Researcher: The target is an FeS cluster biogenesis domain-containing protein, or possibly one domain of it. The site combines a short helical stretch with glycine-rich loops, and the binder is an 80-residue minibinder.

Target sequence: MVKMTIEADALNLLEKRGYSKFPLLLIVDGGGGDYSIEGGSCSLGADYSIIALDTRQTDSRYPIEIQTNTDLKIYTSDYDLAFLGDNLVLYIKDTTLHLRNDGGLLTGNVKLAKASDIAEAAKRGQLYDKNC

Starting binder: MSFLYEIIEKVAKEYDVKDPELLEEVAEKAMIVYRYEYEEYKKNGMSKEDYEKFKKKVEKLVASLAINYFRIYLKKNKNQ

Structure prediction before any mutation:
Amino acid sequence: MVKMTIEADALNLLEKRGYSKFPLLLIVDGGGGDYSIEGGSCSLGADYSIIALDTRQTDSRYPIEIQTNTDLKIYTSDYDLAFLGDNLVLYIKDTTLHLRNDGGLLTGNVKLAKASDIAEAAKRGQLYDKNC
Amino acid sequence: MSFLYEIIEKVAKEYDVKDPELLEEVAEKAMIVYRYEYEEYKKNGMSKEDYEKFKKKVEKLVASLAINYFRIYLKKNKNQ
Repeated sequence: MVKMTIEADALNLLEKRGYSKFPLLLIVDGGGGDYSIEGGSCSLGADYSIIALDTRQTDSRYPIEIQTNTDLKIYTSDYDLAFLGDNLVLYIKDTTLHLRNDGGLLTGNVKLAKASDIAEAAKRGQLYDKNC
Repeated sequence: MSFLYEIIEKVAKEYDVKDPELLEEVAEKAMIVYRYEYEEYKKNGMSKEDYEKFKKKVEKLVASLAINYFRIYLKKNKNQ
């Protein structure tokens, strides 16, 4: 069972930015796939993204629910799970969204994106996130 | 797949991890990552540019995977 504690400041950020209405995906983004927001390898290590779906319907490719201390519905896949580890914590530090596990920090910059915005950028042949 | 083992061994040396069962588990997960990313490389057309993106992506992901497993392992053993 995968568990994640979402600290209050992180939950508030997600709610303020509209990430509490529909199911979320927690994914590892290597620069490909339907929910990728990175077109190249700009970051050191694996990139982590929280993707808001655009309906209440989940994506069957991500069938594993992450148990949280909130009402948010967050899902992942067996592939992504290998990068997540035990006892995840999502929190704010230095104004950015961080993710850690029992082994330590996974990322200090969890990316946020809405599935509809990623799909729109893809139709135009553009990257959703151009941060390099 | 010798470059997967090279990545894992390099990270294992950096973290001073020698446990053969752990190294084998990480290698099995790394192979899953390789196979998944190879299918994406095939779908993209297998150009020279796509191959370099595929290889760079796999190297990055496998290193991250190994670090994650080893840090958890070391934290667990350090607390004993």

Modeller: Structures and binding outcomes alike are computed here, not measured. Initially, the binder's second helix lies against target Tyr79 and Phe83, while its third runs across Ala82, Phe83 and the flanking loops.

Researcher: How does the binder's first trial, p.Val33Ala/p.Arg71Glu, look for binding?

Modeller: Unremarkable, with predicted binding unchanged. Ala33 only grazes target Tyr79 and Phe83, where valine nestled. Glu71 stays against target Gly103 but loses arginine's hydrogen bond to the Leu105 backbone, which seems dispensable. The starting design remains the running best.

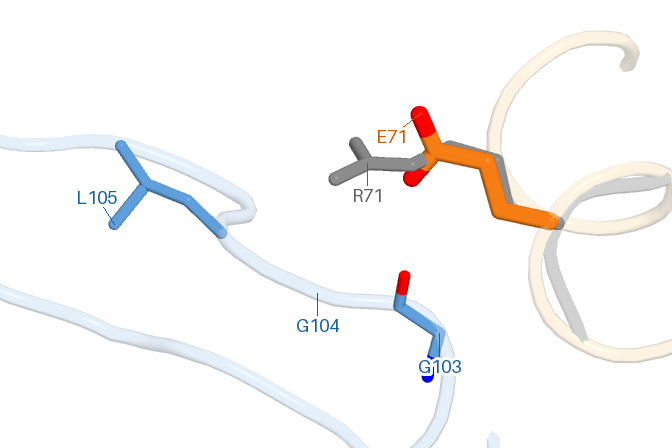
Replacement p.Arg71Glu near target Gly103 and Leu105, with the old side chain gray, the new one orange and target residues blue. The close-ups each come from a single predicted structure, whose polar contacts are dashed; only those that persist from model to model count as bonds in the text.

Researcher: What's the verdict on p.Leu61Met/p.Leu65Tyr/p.Arg71Ser?

Modeller: Unfavorable: weaker predicted binding, with no reliable placement of the binder. Leu61 touched target Phe83, and Leu65 both Ala82 and Phe83. Tyrosine may be too bulky there, but the three replacements cannot be separated.

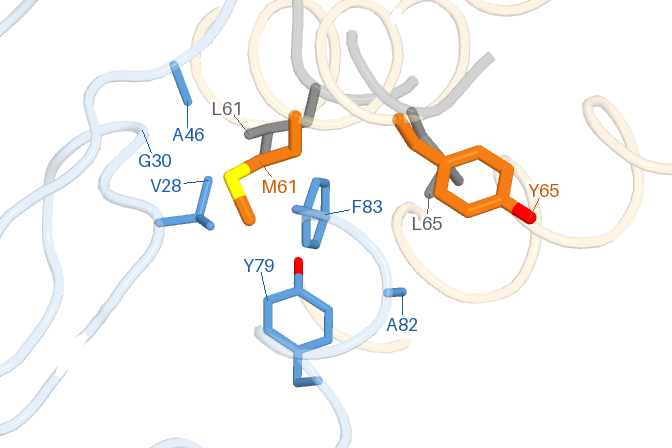
Replacements p.Leu61Met/p.Leu65Tyr near target Tyr79, Ala82 and Phe83.

Researcher: Briefly, what is the expected effect of p.Ser64Val/p.Leu65Phe/p.Arg71Asn?

Modeller: It is expected to diminish binding, and the complex is again uncertain. Valine cannot make Ser64's hydrogen bond to the target's Ala46 backbone. Position 65 also receives another aromatic ring, so crowding there is a plausible common cause.

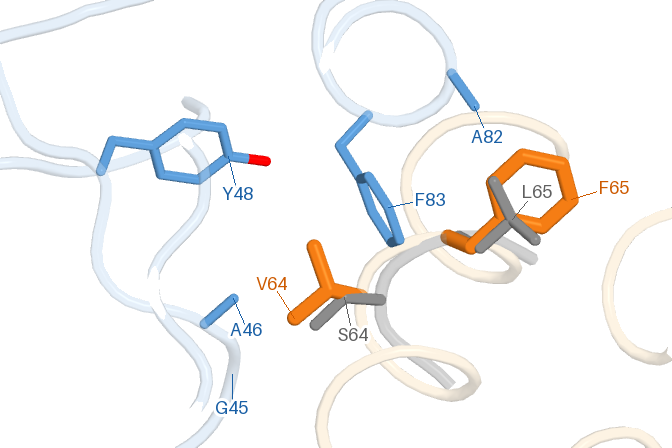
Replacements p.Ser64Val/p.Leu65Phe near target Ala46, Ala82 and Phe83.

Researcher: With p.Phe54Met, would the complex be more or less stable?

Modeller: About equally stable in the prediction. Neither side chain at this third-helix position stays in touch with the target. Binder Lys60 loses its contacts with target Ser41, Gly45 and Asp47, including a salt bridge, at no evident cost. The replacement is not kept.

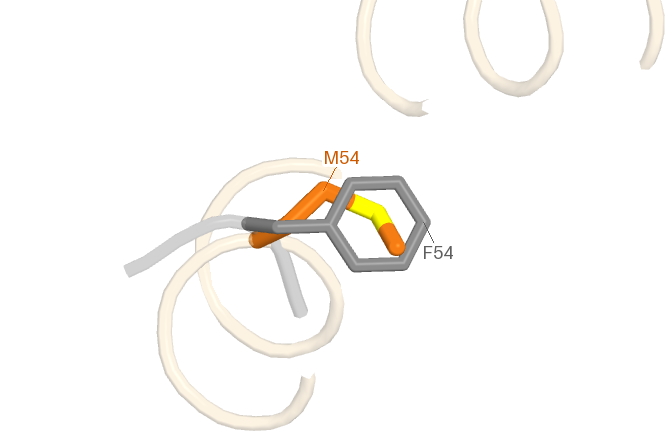
Replacement p.Phe54Met, with no target residue close enough to draw.

Researcher: How does p.Leu65Asp look?

Modeller: Poor; predicted binding deteriorates, and no dependable arrangement emerges. Leucine covered target Ala82 and Phe83. Aspartate there would probably give up water without finding a polar partner, so this lone replacement suggests the position needs a nonpolar side chain.

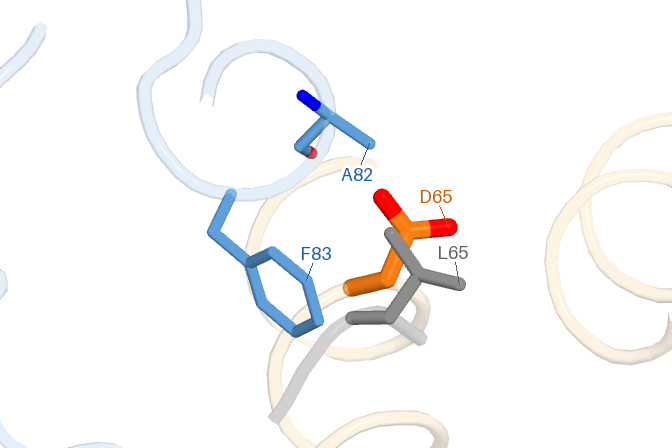
Replacement p.Leu65Asp, laid onto the earlier pose, beside target Ala82 and Phe83.

Researcher: What's the verdict on p.Glu37Gln/p.Lys57Met?

Modeller: Favorable: much stronger predicted binding, and a new running best. Gln37 keeps glutamate's hydrogen bond to target Tyr79 and adds contact with Gly30, which Met57 touches as lysine did. Binder Glu40 also reaches target Gly32. Uncharged side chains may settle more easily against this glycine-rich loop, though neither replacement can be credited alone.

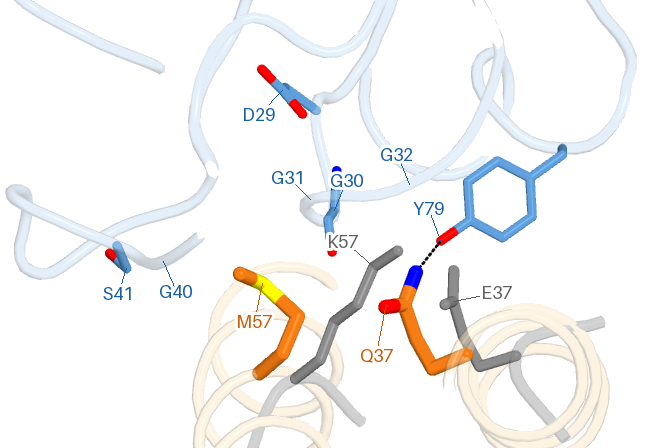
Replacements p.Glu37Gln/p.Lys57Met near target Gly30, Gly32 and Tyr79.

Researcher: What should I expect from p.Lys29Leu/p.Leu61Glu/p.Leu65Val?

Modeller: Enhanced binding is predicted, so all three carry forward. Leu29 rests on target Ala82, which lysine only brushed. Glu61 gives up leucine's contact with target Ala46, stays against Phe83, and now touches and hydrogen-bonds to Tyr79. The smaller Val65 still covers target Ala82 and Phe83.

Binder Ile32 gains target Asp78 and Tyr79, and binder Tyr69 gains Gly85. Meanwhile, Glu40 loses target Gly32, and Lys60 its bonds to target Gly45 and Asp47. A closer fit along the target helix seems to outweigh those losses.

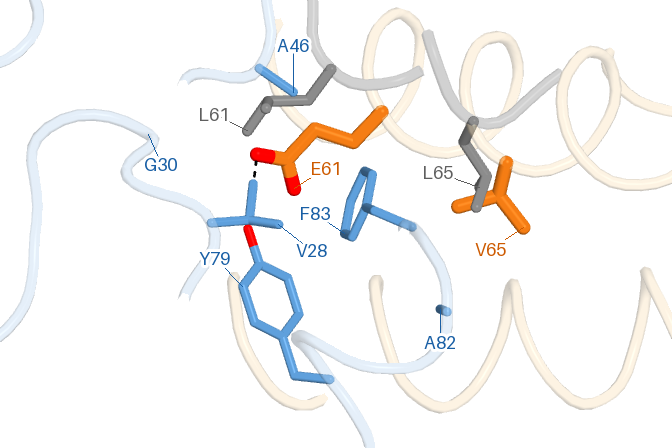
Replacements p.Leu61Glu/p.Leu65Val near target Tyr79, Ala82 and Phe83.

Researcher: Would p.Ile32His/p.Arg71Leu/p.Ile72Tyr make the complex more or less stable?

Modeller: Far less stable by prediction, with the binder's position unresolved. Ile32 lay against target Asp78 and Tyr79, Arg71 against Gly103, and Ile72 along Asn101 to Gly103. Rings may fit poorly in place of either isoleucine, but no single culprit is established.

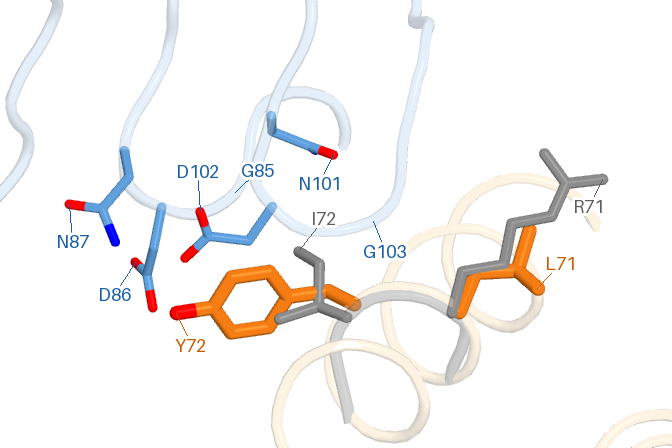
Replacements p.Arg71Leu/p.Ile72Tyr, laid onto the earlier pose, near target Asn101, Asp102 and Gly103.

Researcher: How does p.Val33Ile/p.Glu61Asp look?

Modeller: Very poor; predicted binding falls sharply. Ile33 keeps valine's contacts with target Tyr79 and Phe83. The shorter Asp61 still hydrogen-bonds to Tyr79 and touches Phe83, but no longer lies against Tyr79, and binder Tyr69 loses target Gly85. These modest changes do not fully explain so large a drop.

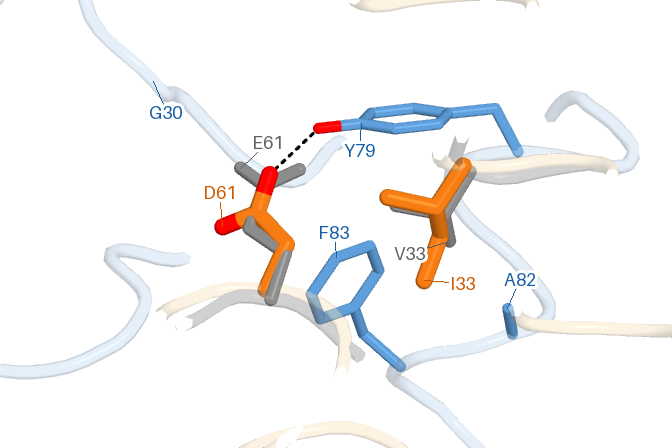
Replacements p.Val33Ile/p.Glu61Asp near target Tyr79 and Phe83.

Researcher: What's the verdict on p.Tyr36Met/p.Glu61Tyr?

Modeller: Unfavorable: much weaker predicted binding, without a trustworthy complex. Binder Tyr36 and Glu61 both leaned on target Tyr79. Losing the ring at 36 could matter, as could squeezing one in where glutamate made its hydrogen bond.

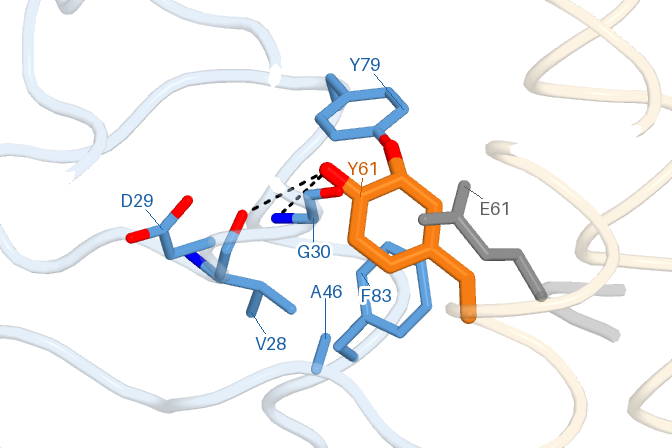
Replacement p.Glu61Tyr near target Ala46, Tyr79 and Phe83.

Researcher: What is the expected effect of p.Tyr36His?

Modeller: Essentially none on predicted binding, so the running best stands. Histidine meets target Tyr79 as tyrosine did, suggesting that a smaller flat ring can do the same job.

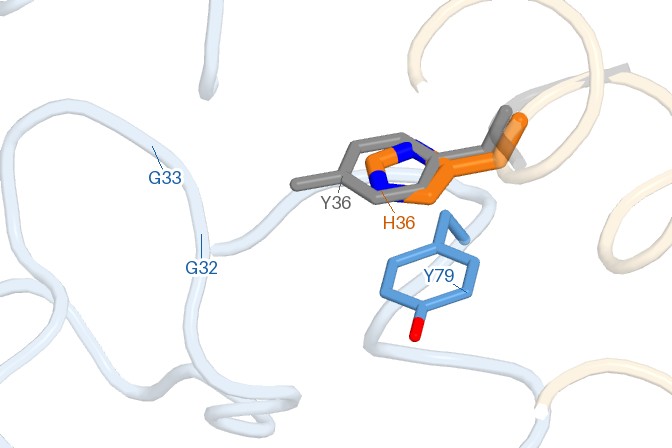
Replacement p.Tyr36His near target Gly32, Gly33 and Tyr79.

Researcher: Would p.Leu29Ser/p.Ile72Pro/p.Lys75Arg leave the complex more or less stable?

Modeller: Much less stable, according to a prediction that cannot place the binder with confidence. Leu29 touched target Ala82, Ile72 lined the Asn101 to Gly103 loop, and Lys75 only skimmed it. Proline lacks the backbone hydrogen a helix needs, making it the likeliest suspect, though it is not isolated.

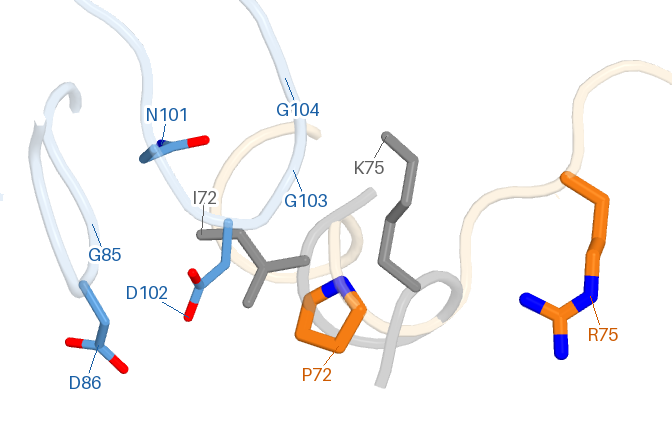
Replacements p.Ile72Pro/p.Lys75Arg, laid onto the earlier pose, near target Asn101, Asp102 and Gly103.

Researcher: How does p.Ser64Ile look?

Modeller: Promising: predicted binding improves, and this becomes the running best. In the preceding design, Ser64 touched only target Phe83. Isoleucine keeps that contact and reaches Gly45 and Ala46, probably filling nonpolar space between the target's helix and loop. This also cautions against blaming Val64 for the earlier setback.

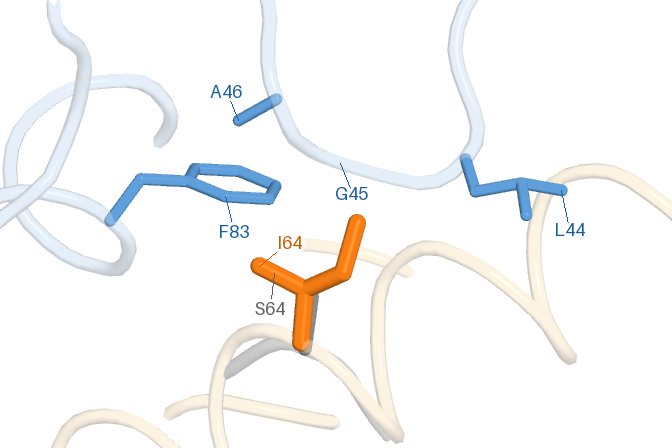
Replacement p.Ser64Ile near target Gly45, Ala46 and Phe83.

Researcher: What's the verdict on p.Tyr36His/p.Arg71Asn?

Modeller: Indifferent: no real change in predicted binding, and neither is kept. His36 retains the contact with target Tyr79. Asn71 touches target Gly103 without arginine's hydrogen bond to its backbone, again suggesting that a backbone bond from here is optional.

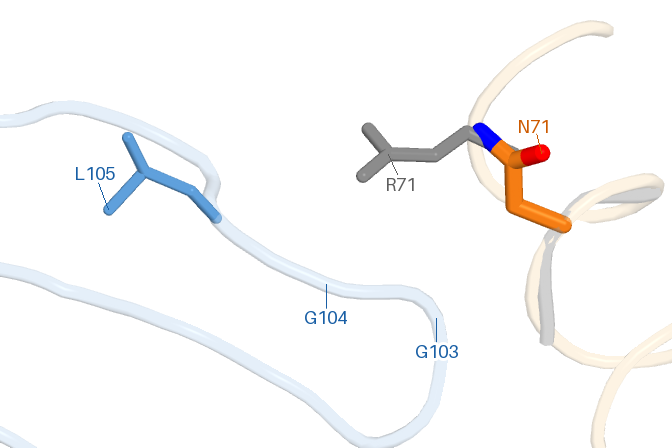
Replacement p.Arg71Asn near target Gly103, Gly104 and Leu105.

Researcher: What should I expect from p.Leu29Lys/p.Ala63Thr/p.Asn77Gln?

Modeller: No appreciable effect is predicted, and the running best stays. Restoring lysine at 29 loosens the contact with target Ala82, while binder positions 63 and 77 make no lasting contact before or after. Leu29 may therefore have contributed little to the earlier gain.

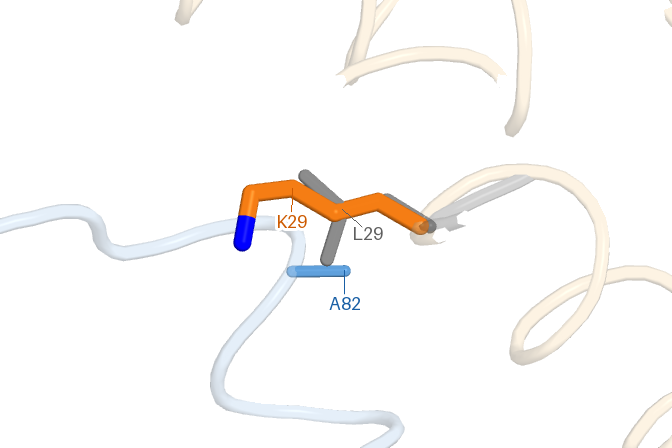
Replacement p.Leu29Lys beside target Ala82.

Researcher: With p.Tyr36Leu/p.Glu40Phe/p.Ile72Leu, would the complex be more or less stable?

Modeller: Far less stable in the prediction, with no convincing docked arrangement. The ring facing target Tyr79 goes, a bulky one arrives where Glu40 skimmed target Gly32 and Gly33, and the side chain along target Asn101 to Gly103 changes shape. Any of these could contribute.

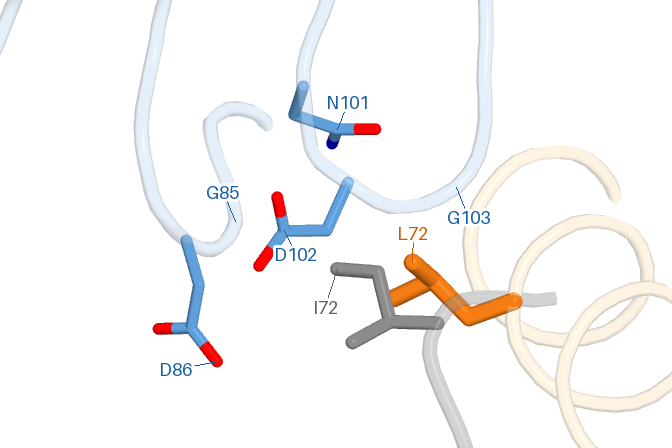
Replacement p.Ile72Leu near target Asn101, Asp102 and Gly103.

Researcher: How does p.Val33Leu/p.Tyr36Ile look?

Modeller: Very poor; predicted binding deteriorates greatly, and the binder's placement is doubtful. Both original residues met target Tyr79, and Val33 also met Phe83. Extra bulk at 33 and a missing ring at 36 each echo earlier losses, but their effects are entangled.

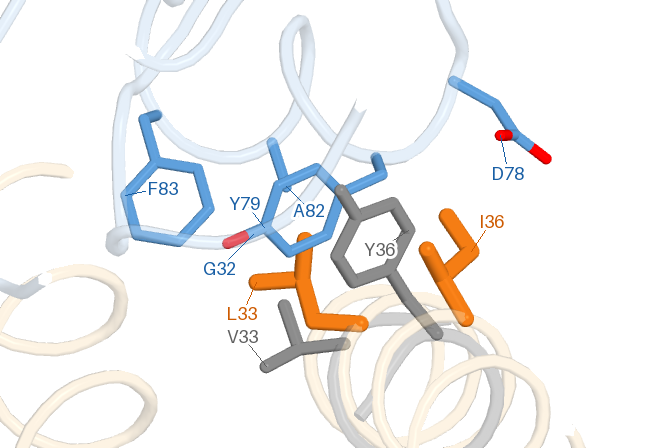
Replacements p.Val33Leu/p.Tyr36Ile, laid onto the earlier pose, near target Tyr79 and Phe83.

Researcher: What's the verdict on p.Glu6Lys/p.Asp16Gly/p.Tyr36His?

Modeller: Indifferent: predicted binding is about the same, so none carries forward. Position 6, in the binder's first helix, and position 16, in a loop, stay clear of the target. His36 again preserves the contact with target Tyr79.

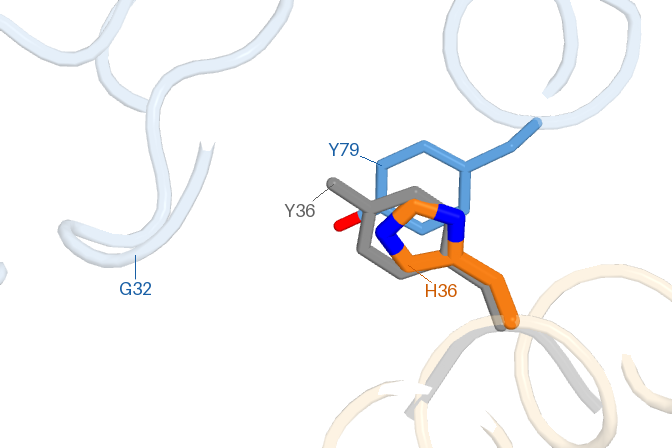
Replacement p.Tyr36His near target Gly32 and Tyr79.

Researcher: Which design is best overall?

Modeller: The one carrying p.Lys29Leu/p.Glu37Gln/p.Lys57Met/p.Leu61Glu/p.Ser64Ile/p.Leu65Val. It is predicted to bind far better than the start, with a confidently modelled interface.

Final binder: MSFLYEIIEKVAKEYDVKDPELLEEVAELAMIVYRYQYEEYKKNGMSKEDYEKFKKMVEKEVAIVAINYFRIYLKKNKNQ

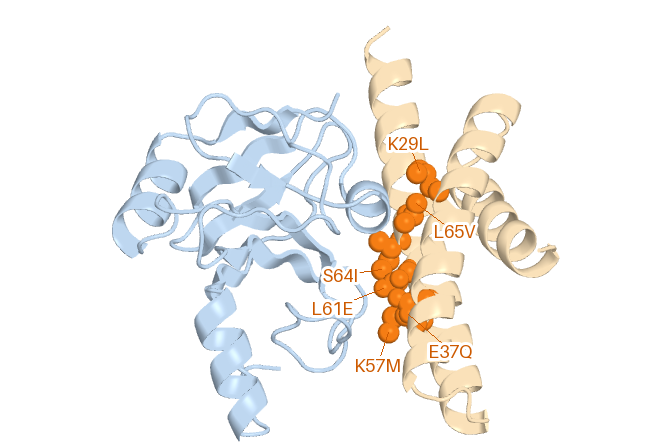
The whole final complex, with the target pale blue, the binder pale orange and side chains that differ from the start as orange spheres.

Researcher: What does this target want from a binder?

Modeller: The predictions favor a close fit around target Tyr79, Ala82 and Phe83. That means compact nonpolar residues at binder positions 33 and 65, and isoleucine at 64 to reach the neighboring loop. Target Tyr79 is served by binder Ile32, a tyrosine or histidine ring at 36, and hydrogen bonds from Gln37 and Glu61. Gln37 and Met57 are favored as a pair.

At the edges, binder Lys60 hydrogen-bonds to target Ser41 and Ser43, Asn68 to Asn101, and Tyr69 to the Leu81 backbone, though none of the three is replaced in any trial. Binder Ile72 lines the target's Asn101 to Gly103 loop, while positions 29 and 71 appear to tolerate some variety.

The clearest thing to avoid is aspartate at binder position 65. The predictions also disfavor aromatic rings at 61 or 65, shortening Glu61, enlarging Val33, a nonaromatic residue at 36, and replacing Ile72, but those warnings all come from combined replacements and are less certain.